Substitutions in a nanobody designed against DnaJ

The target was the molecular chaperone DnaJ from a Rickettsiales bacterium, possibly a single domain of the protein.

Target sequence: MNFLANIFFKHNSAKKQNTKLSRKDALEILGLQEGATKEQIMDSYQKLMKKNHPDLGGSDWITKKLNEARDILLG

Starting nanobody, numbered sequentially rather than by an antibody scheme: QVQLQESGGGLVQAGGSLRLSCAASGTIGRPNIMGWYRQAPGKEREFVATIGRGGSTSYADSVKGRFTISRDNAKNTVYLQMNSLKPEDTAVYYCAVLVRSITDPVLLYEYWGQGTQVTVSS

Structure prediction before any mutation:
């Protein structure tokens, strides 16, 4: 997972704004409650990414929000 | 199905203020995240502000201290109060919402408005 985090840091180059989700918003995006374990966070993130990936009819905006939420909660 | 209607854009002198509104209709329940993005001519769309269901907010550095996002949960409406406007704030402003599917909790939907023009003159 460090590889994906490094890619996202690099890929956020042209329109870098300090977008900061709160921890509460990140949990809501992942469908989790306060106190979720790292395993639960990764499990939810993976399920949501599988369902909402642009190649499967999802969108880049949604996947960026999922990545932001994961980074906030695991960072 | 969610539909978004933006309003409140216009022409204003630098230093002035505008308040944008975006009403979401057709939504069952409250959107998870509501927000504002903007796009100036020849530039990519950029983040301005978001507000979560519980009221937590996030802002781009370029607008902190000048813009305030708020939401009226009863009306499913998000607002952007823009003070101390600068010519650099000139853009089409888009409302966006993120909604979780009621029938499939791992499915998310995004909805975008048509945009409202904000023009700040010197």
């Amino acid at each position: 997972m460090n590889f994906l985090a490094n890619i996202f840091f690099k890929h956020n180059s042209a329109k870098k704004q300090n977008t900061k989700l709160s921890r509460k918003d990140a949990l809501e995006i992942l469908g989790l409650q306060e106190g979720a374990t790292k395993e639960q966070i990764m499990d939810s993130y993976q399920k949501l990414m599988k369902k909402n990936h642009p190649d499967l009819g999802g969108s880049d905006w949604i996947t960026k929000k999922l990545n932001e939420a994961r980074d906030i909660l695991l960072g | 199905q969610v539909q978004l209607q933006e309003s409140g854009g216009g022409l204003v002198q630098a230093g002035g203020s505008l308040r944008l509104s975006c009403a979401a209709s057709g939504t069952i329940g409250r959107p998870n995240i509501m927000g504002w993005y903007r796009q100036a001519p020849g530039k990519e769309r950029e983040f301005v502000a978001t507000i979560g269901r519980g009221g937590s907010t996030s802002y781009a550095d370029s607008v902190k201290g000048r813009f305030t996002i708020s939401r009226d949960n009863a009306k499913n409406t998000v607002y952007l109060q823009m003070n101390s406007l600068k010519p650099e704030d000139t853009a089409v402003y888009y409302c966006a919402v993120l909604v979780r599917s009621i029938t499939d909790p791992v499915l998310l939907y995004e909805y975008w408005g048509q945009g409202t023009q904000v023009t700040v003159s010197s």

All structures and binding outcomes described here were computed, not measured.

The first design carried L108H in CDR3, which was predicted to be very harmful. The leucine had rested against target L48, I62 and L66 while its backbone hydrogen-bonded to target N52. With histidine, the complex could not be modelled reliably. A polar ring is probably a poor match for this cluster of aliphatic helix residues. The starting design remained the running best.

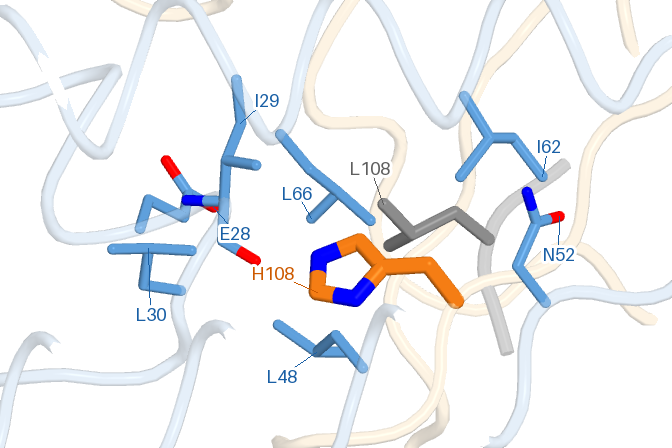
L108H near target L48, N52, I62 and L66, with the old side chain in gray, the new one in orange and target residues in blue. Only one of the repeated predictions is pictured each time, with dashes for its possible hydrogen bonds; only those that persist from model to model count as bonds in the text.

S56T in CDR2 was predicted to be harmless but offered no gain, and it was not kept. The serine had formed hydrogen bonds with target S22 and D25, whereas threonine simply lay against S22. A small side chain could apparently sit here without those bonds at little cost.

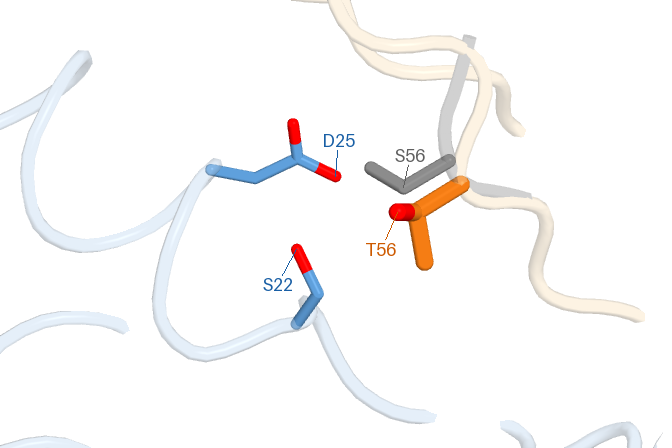
S56T beside target S22 and D25.

At the same position, S56R had a strongly negative predicted effect. The serine's bonds to target S22 and D25 gave way to an uncertain binding mode. Although arginine could in principle pair with D25, it may be too long for a spot where the nanobody lies close to the target.

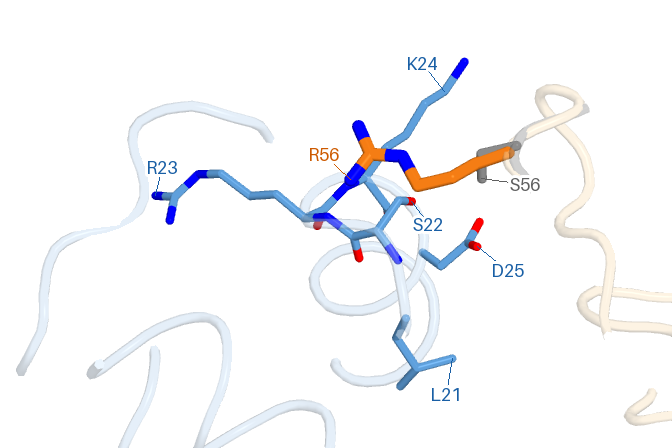
S56R overlaid on the earlier design's pose, with target residues L21 to D25.

R53T, also in CDR2, was predicted to be damaging. The arginine had only grazed target D25 and E28, yet the threonine variant had no dependable placement. Both target residues are acidic, so a positive charge nearby may have mattered even without close contact.

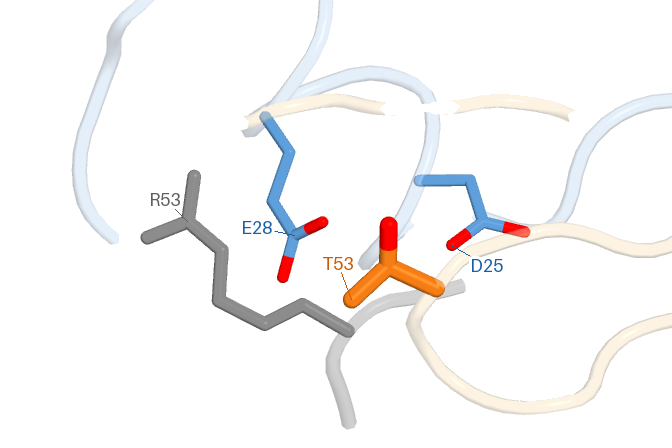
R53T with target D25 and E28.

The predicted effect of G52D, one position earlier in the nanobody, was negative. The glycine had been at the edge of contact with target D25, and with aspartate the model found no convincing arrangement. A carboxylate here would plausibly be both crowded and repelled by D25.

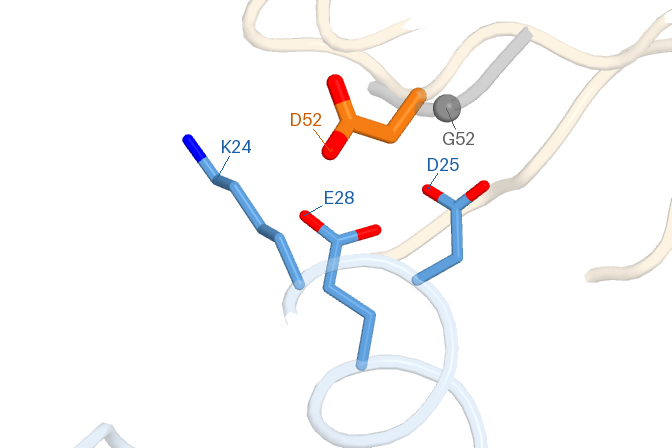
G52D with target K24, D25 and E28.

Y109F in CDR3 was predicted to be tolerated, leaving the running best unchanged. Tyrosine and phenylalanine each brushed target I62, which suggests that the hydroxyl contributed little to the interface.

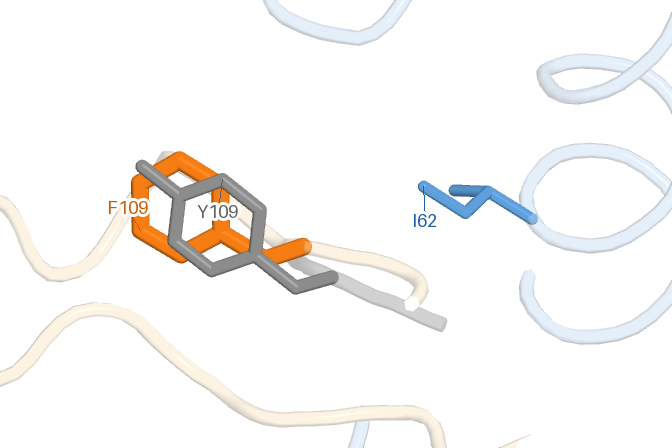
Y109F next to target I62.

The neighbouring substitution E110D was predicted to be helpful, and this design became the running best. Like glutamate, aspartate hydrogen-bonded to target S59, a loop residue, and lay against W61 and I62 in the following helix. Elsewhere, nanobody S58 lost its hydrogen bond to the backbone of target K20. These contacts do not explain the gain, although a shorter side chain may hold the same bond with less flexibility to give up.

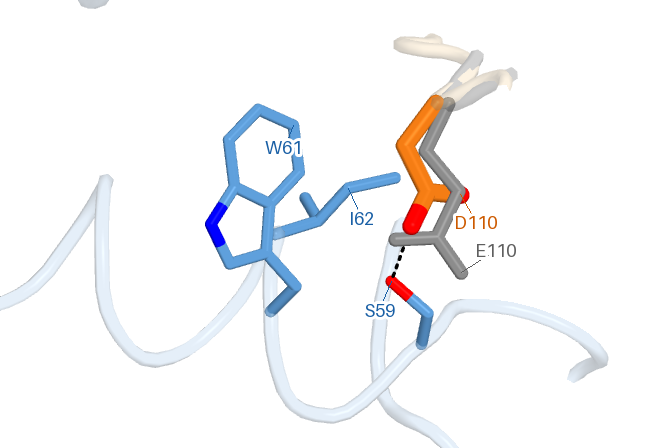
E110D with target S59, W61 and I62.

D110Y, made on this new background, was predicted to be severely damaging. Aspartate had fitted against target S59, W61 and I62, but the tyrosine variant could not be placed with confidence. The large ring probably needed more room than this site offered.

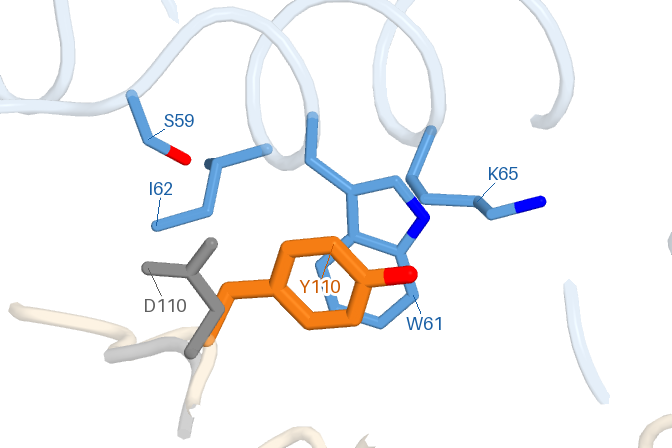
D110Y superimposed on the earlier design's pose, near target S59, W61, I62 and K65.

For L107Q in CDR3, the predicted effect was positive. Leucine had only leaned on target K51, while glutamine kept that contact and added a hydrogen bond to target N52. Its methylene groups can lie along the lysine while its amide reaches a polar partner, which likely suits this part of the helix. The running best now carried both E110D and L107Q.

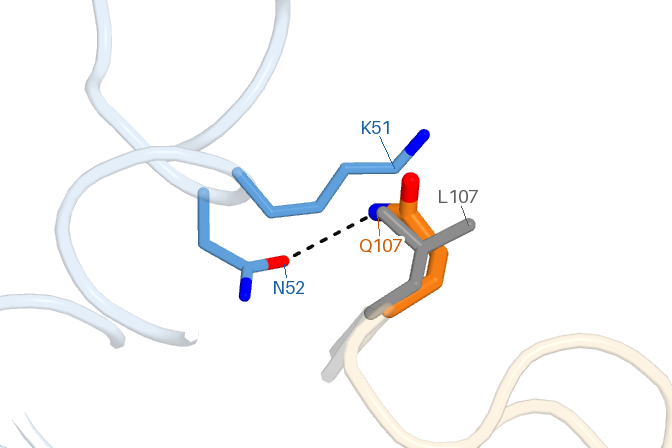
L107Q with target K51 and N52, the previous binder laid onto the new pose.

Restoring glutamate with D110E was predicted to be harmful. The hydrogen bond to target S59 and the contacts with W61 and I62 persisted, and nanobody L98 even gained contact with target I62. The contacts again gave no explanation, but aspartate had now been favored with either leucine or glutamine at nanobody position 107.

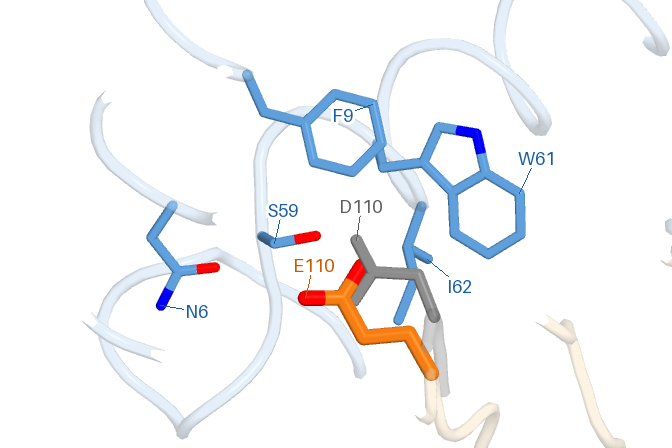
D110E with target S59, W61 and I62, along with N6 and F9.

D110A likewise had a negative predicted effect. Alanine still touched target W61 and I62 but could not hydrogen-bond to S59. Taken with the glutamate and tyrosine results, this suggests that the position needs both a short side chain and a polar group for S59. Aspartate was retained.

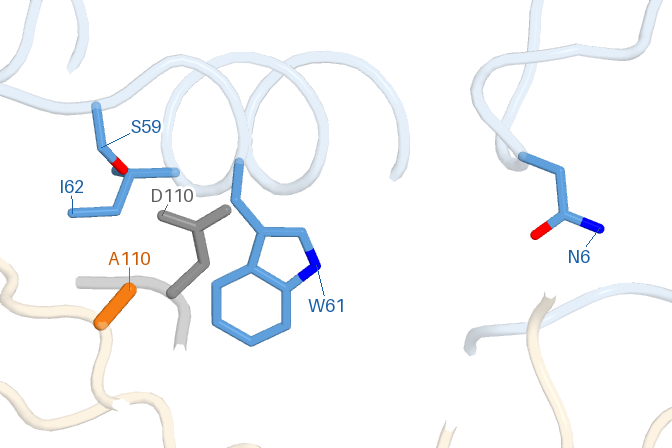
D110A near target S59, W61 and I62.

G52A in CDR2 was predicted to be advantageous and joined the running best. Where glycine had scarcely reached target D25, the alanine methyl group settled against it, and the nanobody shifted on the target. Nanobody S56 gained contact with target L21 and a hydrogen bond to S22. Nanobody I33 exchanged target L21 for K65, and nanobody L98 lost contact with target I29. A methyl group may fill a small gap without the bulk and charge of aspartate, though the benefit could also have come from the wider rearrangement.

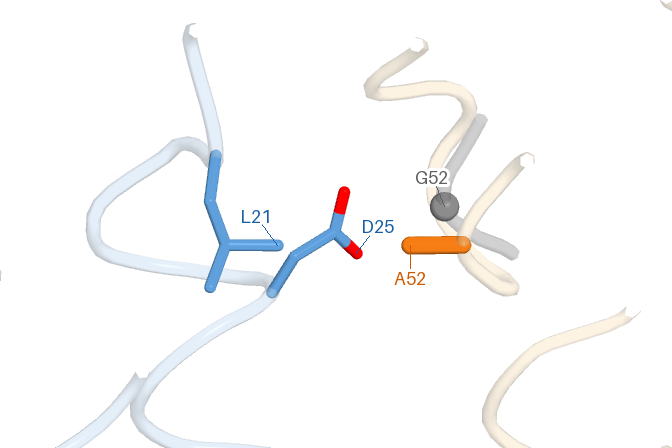
G52A with target L21 and D25.

S56Q was predicted to be damaging. In the running best, the serine nestled against target L21 and D25 and hydrogen-bonded to S22 and D25 through both side-chain and backbone atoms. Glutamine kept only a contact with S22, and nanobody R53 no longer lay against target E28. The longer side chain may have held CDR2 away from the target.

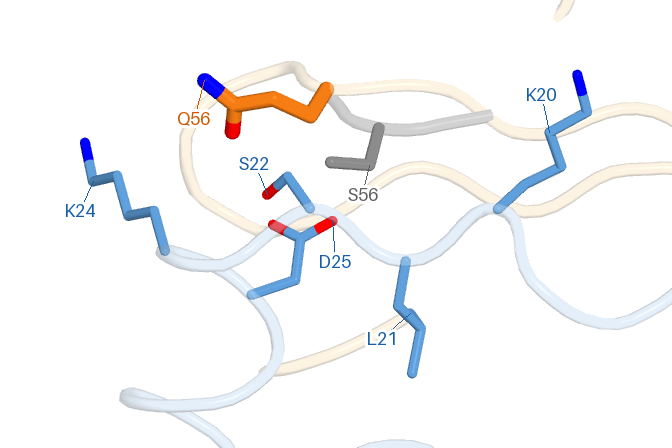
S56Q with target K20, L21, S22, K24 and D25.

Even the conservative L108I was predicted to be harmful. Isoleucine preserved the leucine's contacts with target L48, N52, I62 and L66, including the backbone hydrogen bond to N52. Elsewhere, nanobody R100 gained contact with target I29 but lost its bond to the E28 backbone, and nanobody R53 lost its close contact with E28. Nothing lost at position 108 itself explains the result, but branching nearer the backbone may have altered how CDR3 was seated.

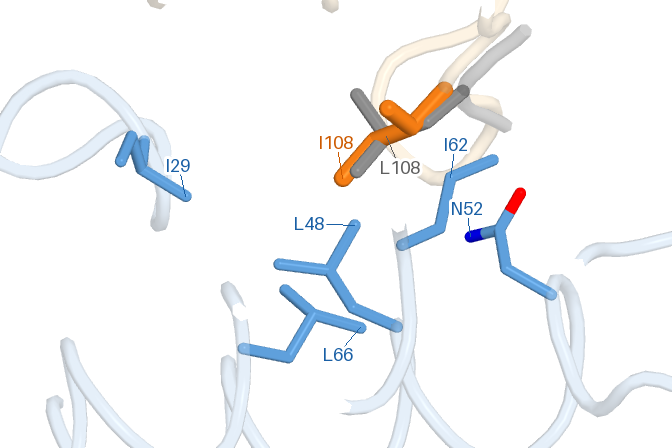
L108I among target I29, L48, N52, I62 and L66.

With S56N, the predicted effect was negative. Asparagine only skimmed target S22 and D25, without the serine's hydrogen bonds. Nanobody I33 also lost contact with target K65, as did nanobody L98 with target I62. Since threonine had been tolerated on an earlier background, while asparagine, glutamine and arginine had not been in their designs, compactness may matter more here than hydrogen-bonding capacity alone.

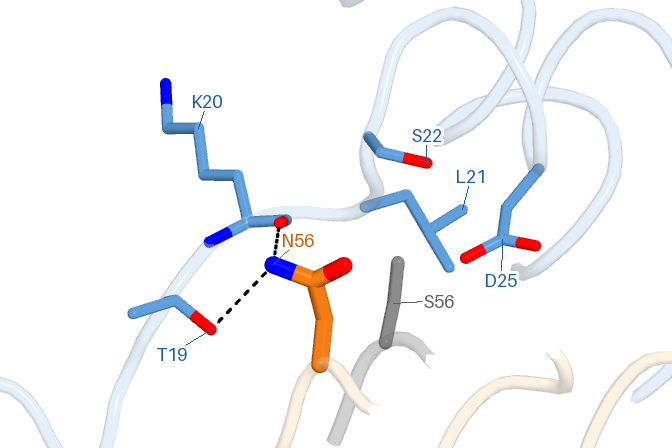
S56N with target residues T19 to S22 and D25.

I33Y in CDR1 was predicted to be highly damaging. The isoleucine had been wedged among target I29, W61 and K65, and no reliable complex emerged with tyrosine. The aromatic ring was probably too large for the space between these helix residues.

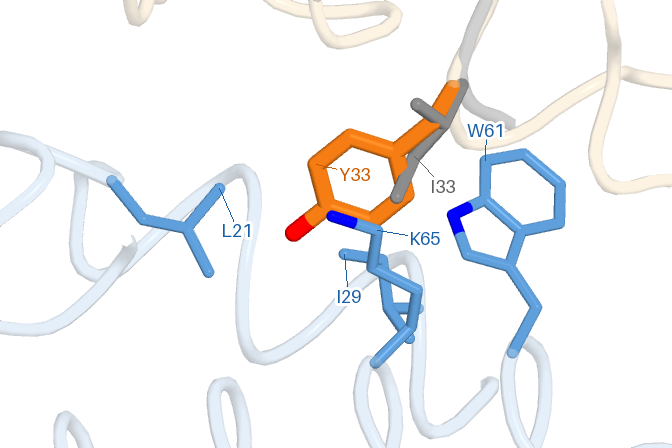
I33Y overlaid on the earlier design's pose, with target L21, I29, W61 and K65.

L108Q had a large negative predicted effect. Glutamine kept the backbone bond to target N52 and the contact with I62, and it formed a hydrogen bond to the backbone of target I29, but it gave up L48 and L66. Nanobody S56 also lost a bond to target S22, and framework W112 came away from target W61. As with histidine, a polar group seemed unable to replace leucine's hydrophobic fit.

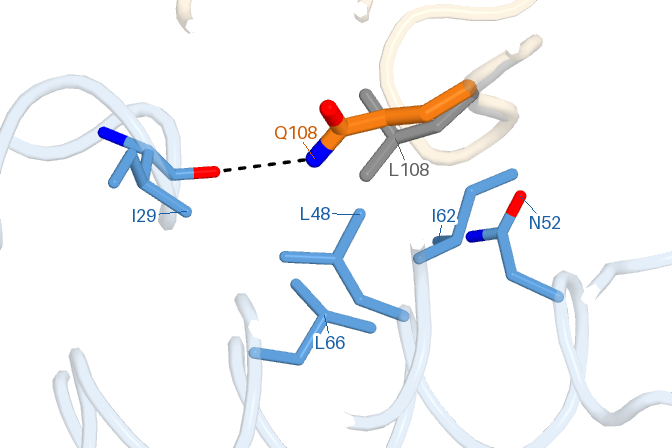
L108Q with target I29, L48, N52, I62 and L66.

R53K was predicted to be harmless, with no advantage, so arginine stayed. In the running best, the arginine lay against target E28 and formed a salt bridge with it, and lysine did the same. Together with the earlier threonine result, this points to a long, positively charged side chain as the useful feature.

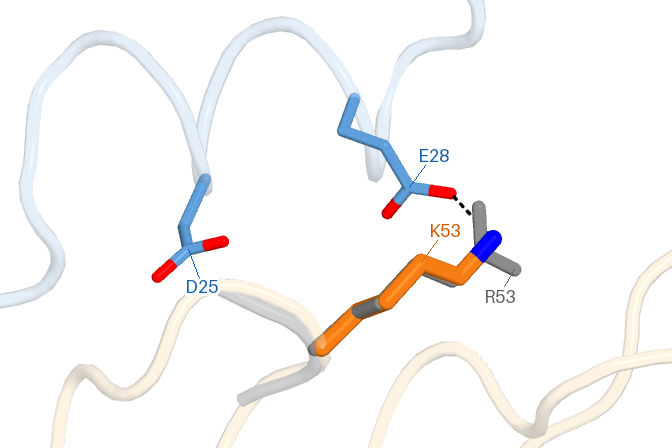
R53K beside target D25 and E28.

The reversion Q107L was predicted to be harmful. Leucine maintained the contact with target K51 but lost the hydrogen bond to N52. This mirrored the earlier gain and suggested that the amide was still useful after G52A had shifted the pose.

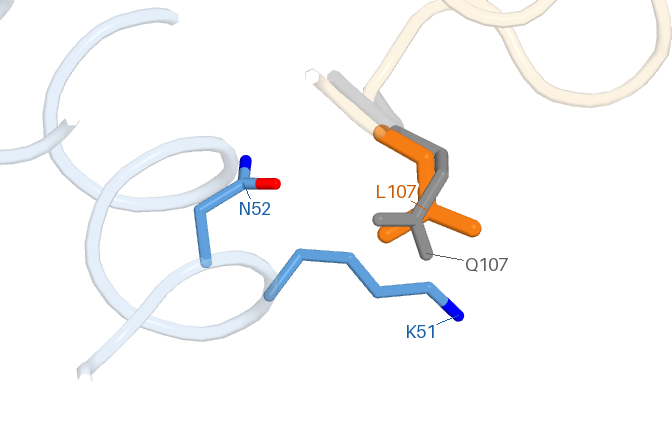
Q107L with target K51 and N52.

The best design overall combined G52A, L107Q and E110D. It was predicted to be a large improvement on the starting nanobody, and its interface was modelled with confidence.

Final nanobody: QVQLQESGGGLVQAGGSLRLSCAASGTIGRPNIMGWYRQAPGKEREFVATIARGGSTSYADSVKGRFTISRDNAKNTVYLQMNSLKPEDTAVYYCAVLVRSITDPVQLYDYWGQGTQVTVSS

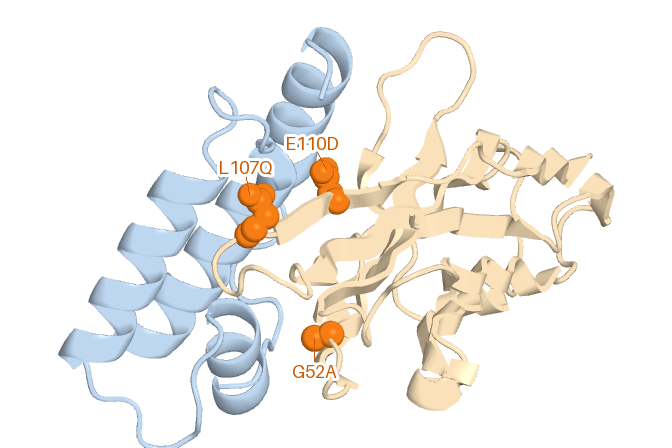
The complete final complex, with the target in pale blue, the nanobody in pale orange and the side chains that differ from the start as orange spheres.

Against this target, the predictions favor a closely fitted hydrophobic centre bordered by polar contacts. Nanobody position 108 is best filled by leucine, which meets target L48, I62 and L66. Polar replacements there were very costly, and even isoleucine fell short. Isoleucine is favored over a bulky tyrosine at nanobody position 33, facing target I29, W61 and K65. Nanobody Y37, A96, L98 and W112 also surround target W61 in the final model, while nanobody R100 bonds to the backbone of target E28 and I29 and nanobody D104 pairs with target K51. None of these was varied, so their importance is inferred from contacts alone.

Around that centre, the predictions favor glutamine at nanobody position 107 to reach target N52, and aspartate at position 110 to reach target S59, rather than a longer, bulkier or nonpolar residue. Position 109 accepts either tyrosine or phenylalanine. Facing the acidic target residues D25 and E28, they favor alanine at nanobody position 52, arginine or lysine at 53, and a compact residue at 56, where serine bonds to target S22 and D25. The changes to avoid in this region are an acid at 52, loss of the positive charge at 53, and side chains that reach further than serine or threonine at 56.